Target, an antibiotic biosynthesis monooxygenase from Actinomycetota (possibly one domain of it): MIVRFWEARVAPGRLDEAVDWVHAHVLEMANQQGALRTELFTADADEATNNPARIVVLMRWAKKSAYLDPVIDTVAIERAHGWDFQSHG

Starting binder, a nanobody: QVQLQESGGGLVQAGGSLRLSCAASGSTENIYSMGWYRQAPGKLRELVAAIPNRGITYYADSVKGRFTISRDNAKNTVYLQMNSLKAEDTAVYYCNALTPLGGKFKPYWGQGTQVTVSS

Folding the sequences together gives this model.
């Protein structure tokens, strides 16, 4: 089983807007691409570490050869990246 | 470019059935997943059912056992058979197609078809 970890940096003050966009274009469209399970997580900005707010979507796949990440077309998201992991558990 | 045209919406009594159709045209050879979303007044658009080229068919929990998505590849058309309709199924239903773009995906949307379920 493959787990994809998709993470986005959120623009200052736009977390709620970014969550709505990510739910619609990442979480639901991962399901449209055949994901077995999807979960969405948020983290607030942390000034002490100079980290922006973040959104993570975890996607579980039996096989992932056809999956693609979305084109980002919202100002609420500054950057996004994804990585695939093999599940051992 | 991909164009999507929905049809089959209308008014139906609770417990009734409708079949939605979505015909894709244009550069359709790169479509790798098609699906149906719906949007009720005052709510966000939500995924109802999807049929990827490879992988499992998806249904939202609220429609499992009542709705069936299917595809006719020869016609580039996806269907949504909606049975046992309930008032909460009232929404505009949108067809969606995903295509590759630069190593990512781009969604295409139809104009929508209204489904109204009367009690």
């Amino acid at each position: 089983m493959i787990v994809r970890f998709w993470e986005a940096r959120v623009a200052p003050g736009r977390l709620d807007e970014a969550v709505d966009w990510v739910h619609a274009h990442v979480l639901e469209m991962a399901n449209q691409q055949g994901a077995l399970r999807t979960e969405l997580f948020t983290a607030d900005a942390d000034e002490a570490t100079n980290n922006p707010a973040r959104i993570v979507v975890l996607m579980r796949w039996a096989k992932k050869s056809a999956y693609l990440d979305p084109v980002i077309d919202t100002v609420a998201i500054e950057r996004a990246h994804g990585w695939d992991f093999q599940s051992h558990g | 470019q991909v164009q999507l045209q929905e049809s089959g919406g209308g008014l139906v009594q609770a417990g009734g059935s409708l079949r939605l159709s979505c015909a894709a045209s244009g550069s359709t050879e790169n479509i790798y997943s098609m699906g149906w979303y719906r949007q009720a007044p005052g709510k966000l658009r939500e995924l109802v059912a999807a049929i990827p080229n490879r992988g499992i068919t998806y249904y939202a929990d609220s429609v499992k056992g009542r709705f069936t998505i299917s595809r006719d590849n020869a016609k580039n058309t996806v269907y949504l058979q909606m049975n046992s309709l309930k008032a909460e199924d009232t929404a505009v239903y949108y067809c969606n197609a995903l295509t590759p773009l630069g190593g990512k995906f781009k969604p295409y949307w139809g104009q929508g078809t209204q489904v109204t379920v009367s009690s």

The site is a helical stretch of the target, roughly D20 to Q33, together with loop residues G34, A35 and L68 to V71. The binder's framework and CDRs surround target Q32, while CDR3 lies across target M29 and the L68 to V71 loop. Numbering is sequential along each chain, with no antibody scheme. Every structure and binding effect here comes from prediction, and none has been measured. Changes are always to the binder, and the residues they touch belong to the target.

Mutant 1 makes E29->F in CDR1 and Y58->N in CDR2 of the starting binder. E29 has no lasting target contact, and Y58 rests against N31. The pair is predicted to improve binding greatly and becomes the current lead. N58 hydrogen-bonds to the N31 backbone, while F29 stays off the target. Binder S33 shifts its hydrogen bond from the Q32 backbone to the side chain, and binder L44 reaches H23. A polar group probably suits the backbone at N31, though F29 may contribute indirectly.

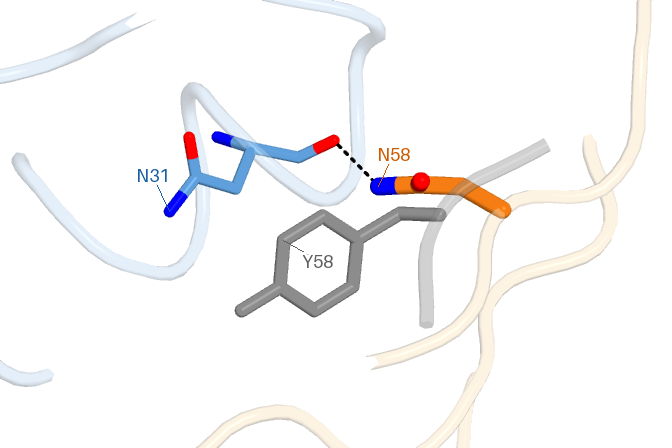
Y58->N beside target N31, with the old side chain gray, the new one orange and target residues blue. Only one of the repeated predictions is pictured each time, with dashes for its possible hydrogen bonds; a bond that most other predictions lack is treated as absent in the text.

Mutant 2 combines I56->T in CDR2 with K104->D in CDR3. I56 makes no regular contact, whereas K104 lies along D69, P70 and V71. Computed binding goes down sharply, and no reliable pose emerges. Aspartate would remove a long side chain from that loop and put negative charge near D69, making it the likelier cause.

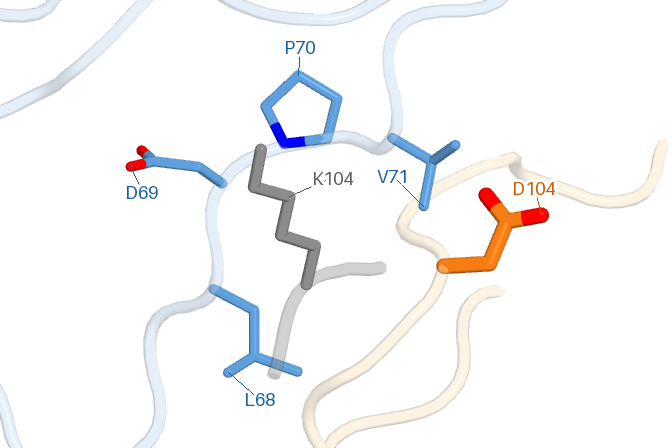
K104->D with target L68 to V71, the mutant overlaid on the earlier pose.

Mutant 3 carries R54->G and I56->S in CDR2 and P100->V in CDR3. The first two residues have no persistent contact, and P100 only grazes L68. It comes out far behind in the prediction. V100 does pack against L68, but binder Y32 loses both L68 and Q33, including its hydrogen bond. Replacing a proline and adding a glycine may loosen the loops, at a cost that outweighs the new packing.

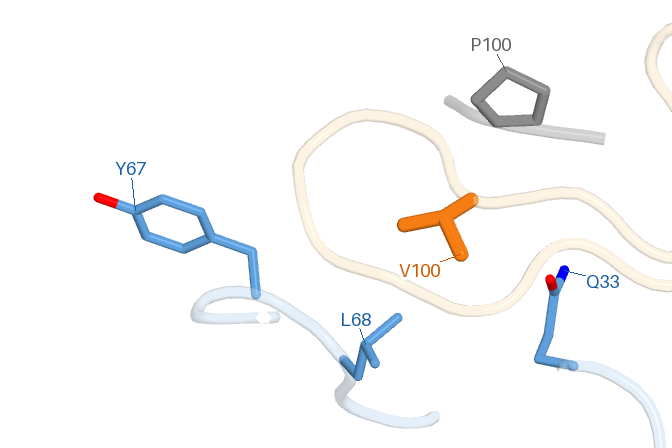
P100->V with target Q33, Y67 and L68, the old binder overlaid on the new pose.

Mutant 4 has G35->D in CDR1, with L98->K and F105->P in CDR3. G35 brushes Q32, and L98 sits against Q32 and Q33. F105 packs among M29, Q33, L68, D69 and P70, and its backbone hydrogen-bonds to those of D69 and V71. This is a much poorer predicted binder, with no dependable placement. Proline lacks both the aromatic ring and a backbone NH, and the new charges would probably be awkward to bury near Q32.

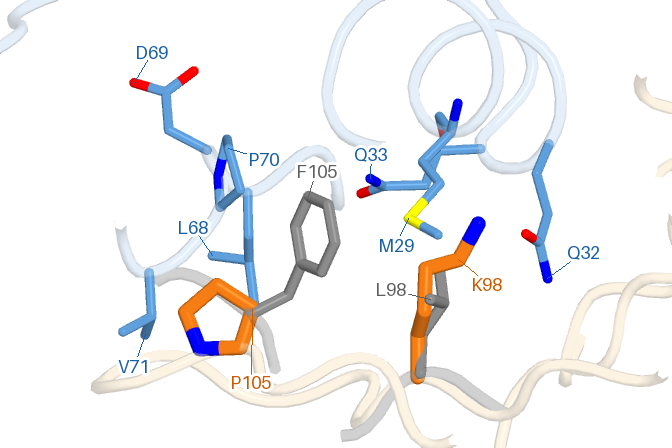
F105->P and L98->K with target M29, Q32, Q33 and L68 to V71, overlaid on the earlier pose.

Mutant 5 introduces Y32->F, N58->R and L101->F, one in each CDR. Y32 touches Q33 and L68 and hydrogen-bonds to Q33, N58 bonds to the N31 backbone, and L101 leans on V71. Computed binding goes up, and this becomes the current lead, retaining F29. R58 hydrogen-bonds to the backbones of N31 and A35 and lies against G34. F32 keeps the packing without the hydrogen bond, and F101 still covers V71. Binder R45 gains a backbone hydrogen bond with H23, although binder E46 now sits near the like-charged E28. Arginine's reach and hydrogen-bond donors plausibly suit the carbonyls at the helix end, but the credit cannot be divided among the changes.

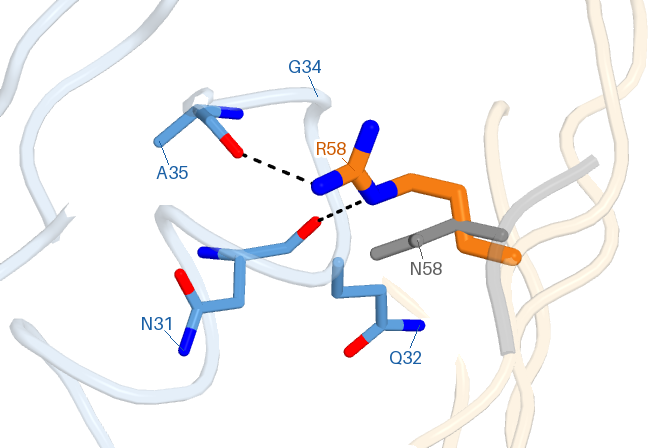
N58->R with target N31, Q32, G34 and A35.

Mutant 6 restores two starting residues through R58->Y and F101->L. R58 spans N31, G34 and A35, and F101 contacts V71. The prediction puts it well behind the current lead. L101 still meets V71, but Y58 only packs against N31. Binder S33 returns to the Q32 backbone, binder Y37 loses its bond to the E28 backbone, and binder L44 leaves H23. Losing the polar anchor at 58 may shift the whole binding face.

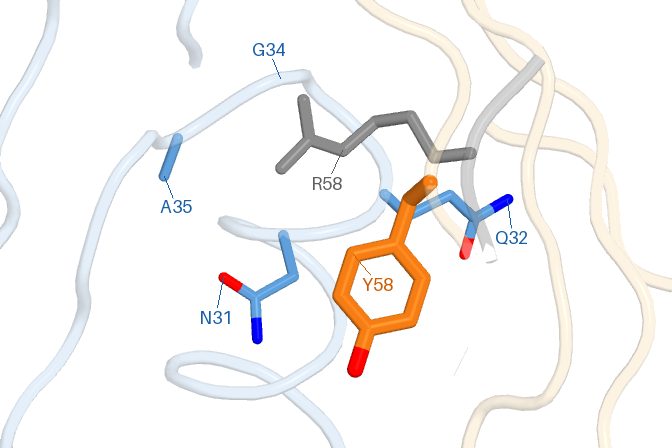
R58->Y with target N31, Q32, G34 and A35.

Mutant 7 joins R58->Y to F101->I and G102->S. R58 holds the N31 and A35 backbones, F101 rests on V71, and CDR3 residue G102 has no stable contact. The set is predicted to impair binding severely. I101 hardly reaches V71, and S102 finds no partner. Y58 again just packs against N31, with the same losses at binder S33, Y37 and L44, which points toward the shared tyrosine.

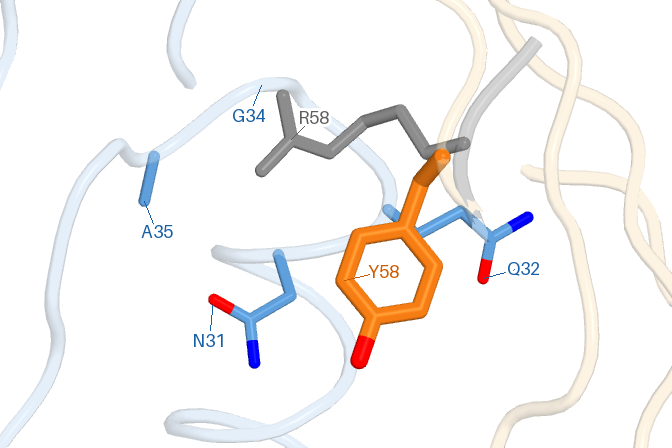
R58->Y shown against target N31, Q32, G34 and A35.

Mutant 8 makes S33->T in CDR1 and N96->R at the base of CDR3. Both old residues hydrogen-bond to Q32. Computed binding falls steeply, and the binder has no convincing pose. The space around Q32 is probably tight, so an added methyl group or a long charged side chain could disrupt its hydrogen bonds.

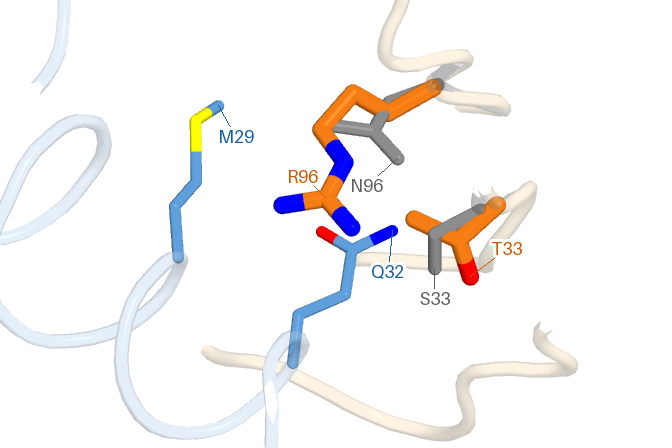
N96->R and S33->T with target M29 and Q32, overlaid on the earlier pose.

Mutant 9 pairs L98->H with F101->T. In the current lead, L98 fits against M29, Q32 and Q33, and F101 against V71. The result is a far poorer predicted binder whose position is uncertain. Both changes make a hydrophobic contact more polar, which likely matches the methionine and valine less well.

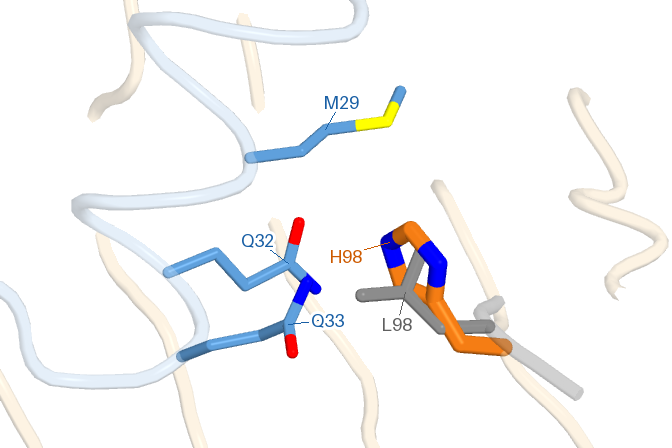
L98->H with target M29, Q32 and Q33, overlaid on the earlier pose.

Mutant 10 alters CDR3 with G103->E, K104->G and P107->T. G103 skims L68, K104 follows D69 to V71, and P107 touches M29. It trails by a wide margin in the prediction, without a settled pose. Glycine would give up the lysine's packing, glutamate adds an acid near the D69 loop, and removing proline could relax CDR3. Any of these might be responsible.

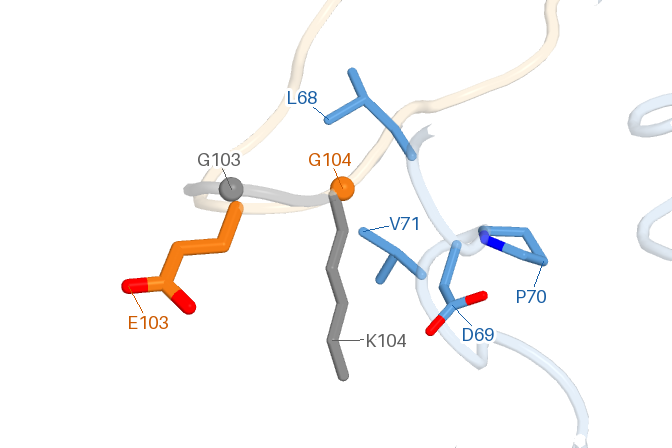
K104->G and G103->E with target L68 to V71.

Mutant 11 contains F32->M, L98->P and F105->A. F32 contacts Q33 and L68, L98 sits on the helix, and F105 bridges the helix and the L68 to V71 loop. Predicted binding drops heavily, and no trustworthy complex forms. Alanine would leave a gap where the F105 ring sits, while proline at 98 may distort CDR3.

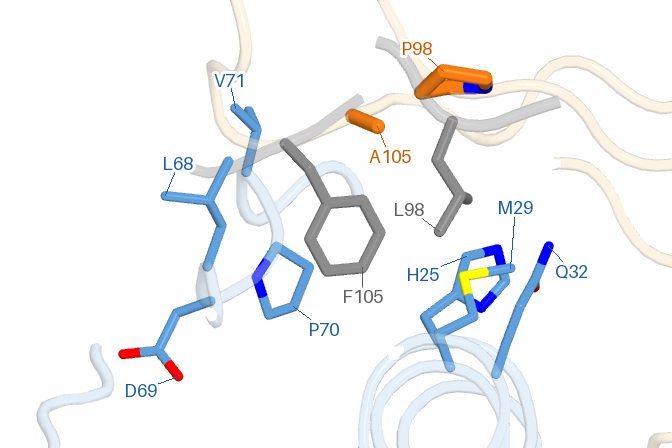
F105->A and L98->P with target H25, M29, Q32 and L68 to V71, overlaid on the earlier pose.

Mutant 12 tests L98->G and P107->I. Both old residues touch M29, and L98 also meets Q32 and Q33. The pair comes out far behind in the prediction, with its docking unresolved. Isoleucine is hydrophobic, but it probably cannot replace the packing lost at 98 or the backbone restraint of proline.

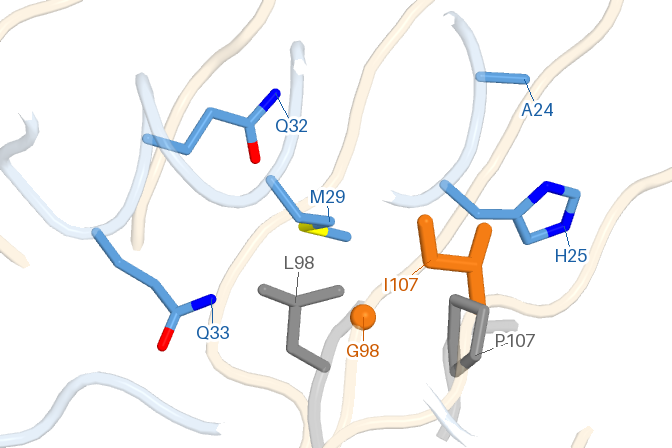
P107->I and L98->G with target A24, H25, M29, Q32 and Q33.

Mutant 13 brings together L98->D and F105->I, at positions that share M29 and Q33 as partners. These changes are predicted to impair binding greatly, and the pose is unreliable. Aspartate would bury a charge beside M29, and branched isoleucine may not span helix and loop as a flat ring does.

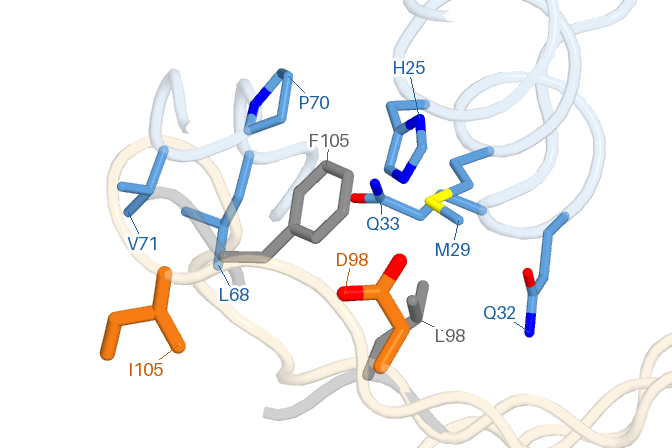
F105->I and L98->D with target H25, M29, Q32, Q33, L68, P70 and V71, overlaid on the earlier pose.

Mutant 14 uses R58->Y, G102->S and F105->G. R58 bonds to the backbone at the helix end, G102 is free of steady contact, and F105 lies between M29 and the L68 to V71 loop. Computed binding goes far down, with no credible pose. Mutant 7 carries the same Y58 and S102 and still docks, suggesting that the missing F105 ring does the further damage.

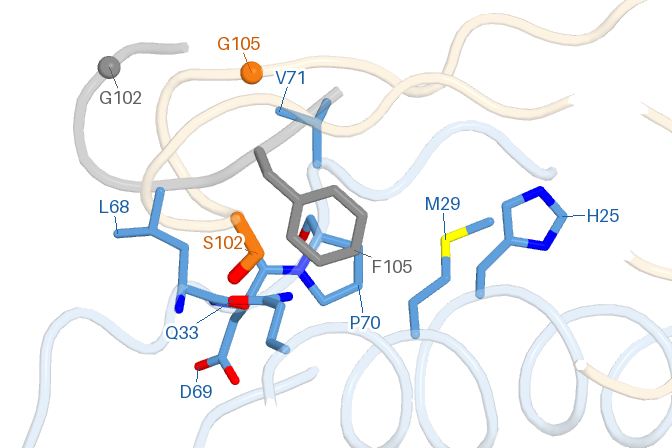
F105->G and G102->S with target H25, M29, Q33 and L68 to V71, overlaid on the earlier pose.

Mutant 15 couples R58->Y with K104->R. R58 engages N31, G34 and A35, while K104 runs along D69 to V71. It is a much poorer predicted binder. R104 preserves the lysine's contacts, but Y58 makes no backbone hydrogen bonds, and the losses at binder S33, Y37 and L44 recur. Tyrosine is again the likelier cause, so arginine at 104 may be tolerable.

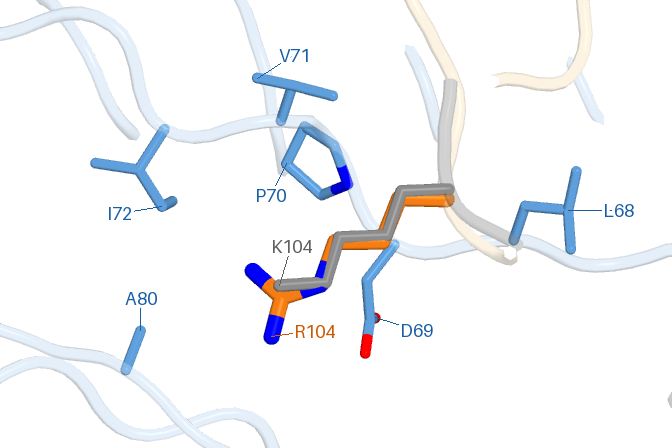
K104->R with target L68 to I72 and A80.

Mutant 16 makes F32->Y, R58->Y and K104->D. F32 touches Q33 and L68, R58 the helix end, and K104 the D69 to V71 stretch. The prediction places it far behind and gives no firm pose. Y32 and Y58 both occur in the docked starting binder, so suspicion falls on the acid near D69, as in mutant 2.

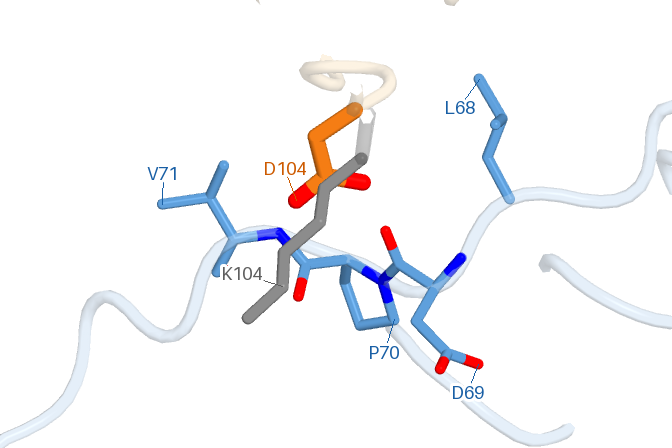
K104->D beside target L68 to V71, overlaid on the earlier pose.

Mutant 17 enlarges side chains through S33->N, L98->F and F105->W. S33 hydrogen-bonds to Q32, and L98 and F105 adjoin M29 and Q33. Computed binding declines sharply, and the binder's placement is doubtful. Each change keeps the broad chemistry of its position, so crowding is a reasonable explanation.

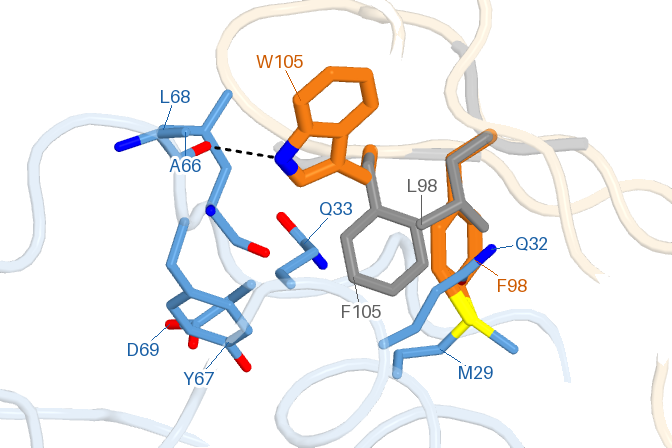
F105->W and L98->F with target M29, Q32, Q33 and A66 to D69.

Mutant 18 combines A50->S in CDR2 with P100->L and F101->R. A50 packs against Q32, P100 is marginally in touch with L68, and F101 covers V71. The combination is predicted to impair binding substantially and yields no well-defined pose. Arginine is a poor partner for valine, though a hydroxyl beside Q32 or the loss of proline could also matter.

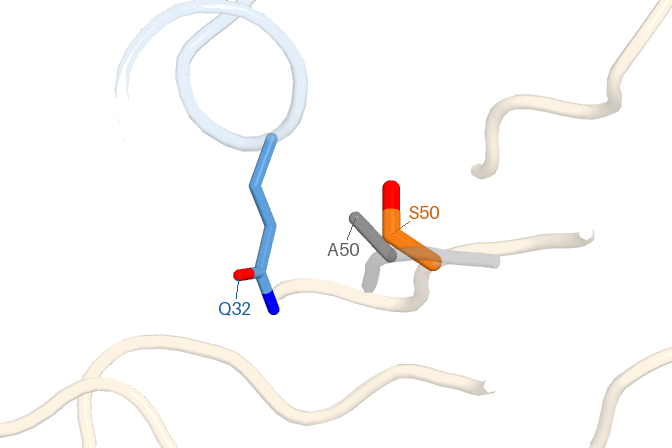
A50->S beside target Q32.

The best design overall is mutant 5, which differs from the start by E29->F, Y32->F, Y58->R and L101->F. It is a far better predicted binder than the starting nanobody, and its modelled interface is confident.

Its sequence: QVQLQESGGGLVQAGGSLRLSCAASGSTFNIFSMGWYRQAPGKLRELVAAIPNRGITRYADSVKGRFTISRDNAKNTVYLQMNSLKAEDTAVYYCNALTPFGGKFKPYWGQGTQVTVSS

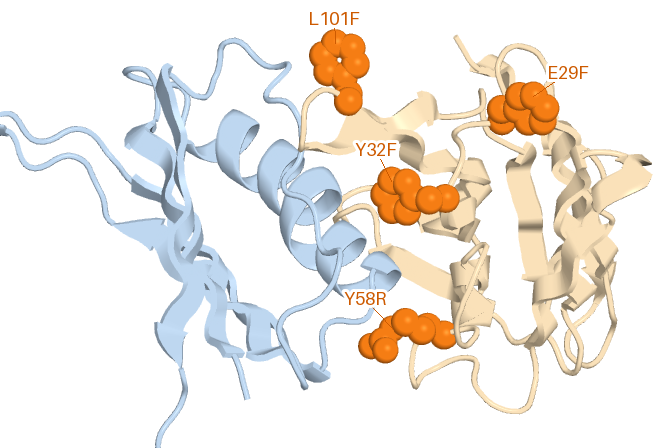
The whole final complex, with the target pale blue, the binder pale orange and the side chains that differ from the start as orange spheres.

Against this target, the predictions favor a snug, polar setting for target Q32, with binder S33, Y37 and N96 supplying hydrogen bonds and A50 and L47 packing alongside. At the target's N31 to A35 backbone, they favor a flexible hydrogen-bond donor at binder position 58, with arginine reaching farthest. Over target M29, Q33 and L68 to V71, they favor closely fitted hydrophobic residues: leucine at binder 98, phenylalanine at 105 with its backbone free to pair with the target loop, and proline at 107. An aromatic at 32 and a sizeable hydrophobic residue at 101 complete that patch, while 104 appears to need a long, positively charged side chain near target D69.

The predictions argue against tyrosine at 58, an acid at 104, extra bulk around target Q32, and charge or altered size at 98 and 105. Since every mutant carries several changes, these preferences are inferred from recurring patterns, and no single change is tested alone.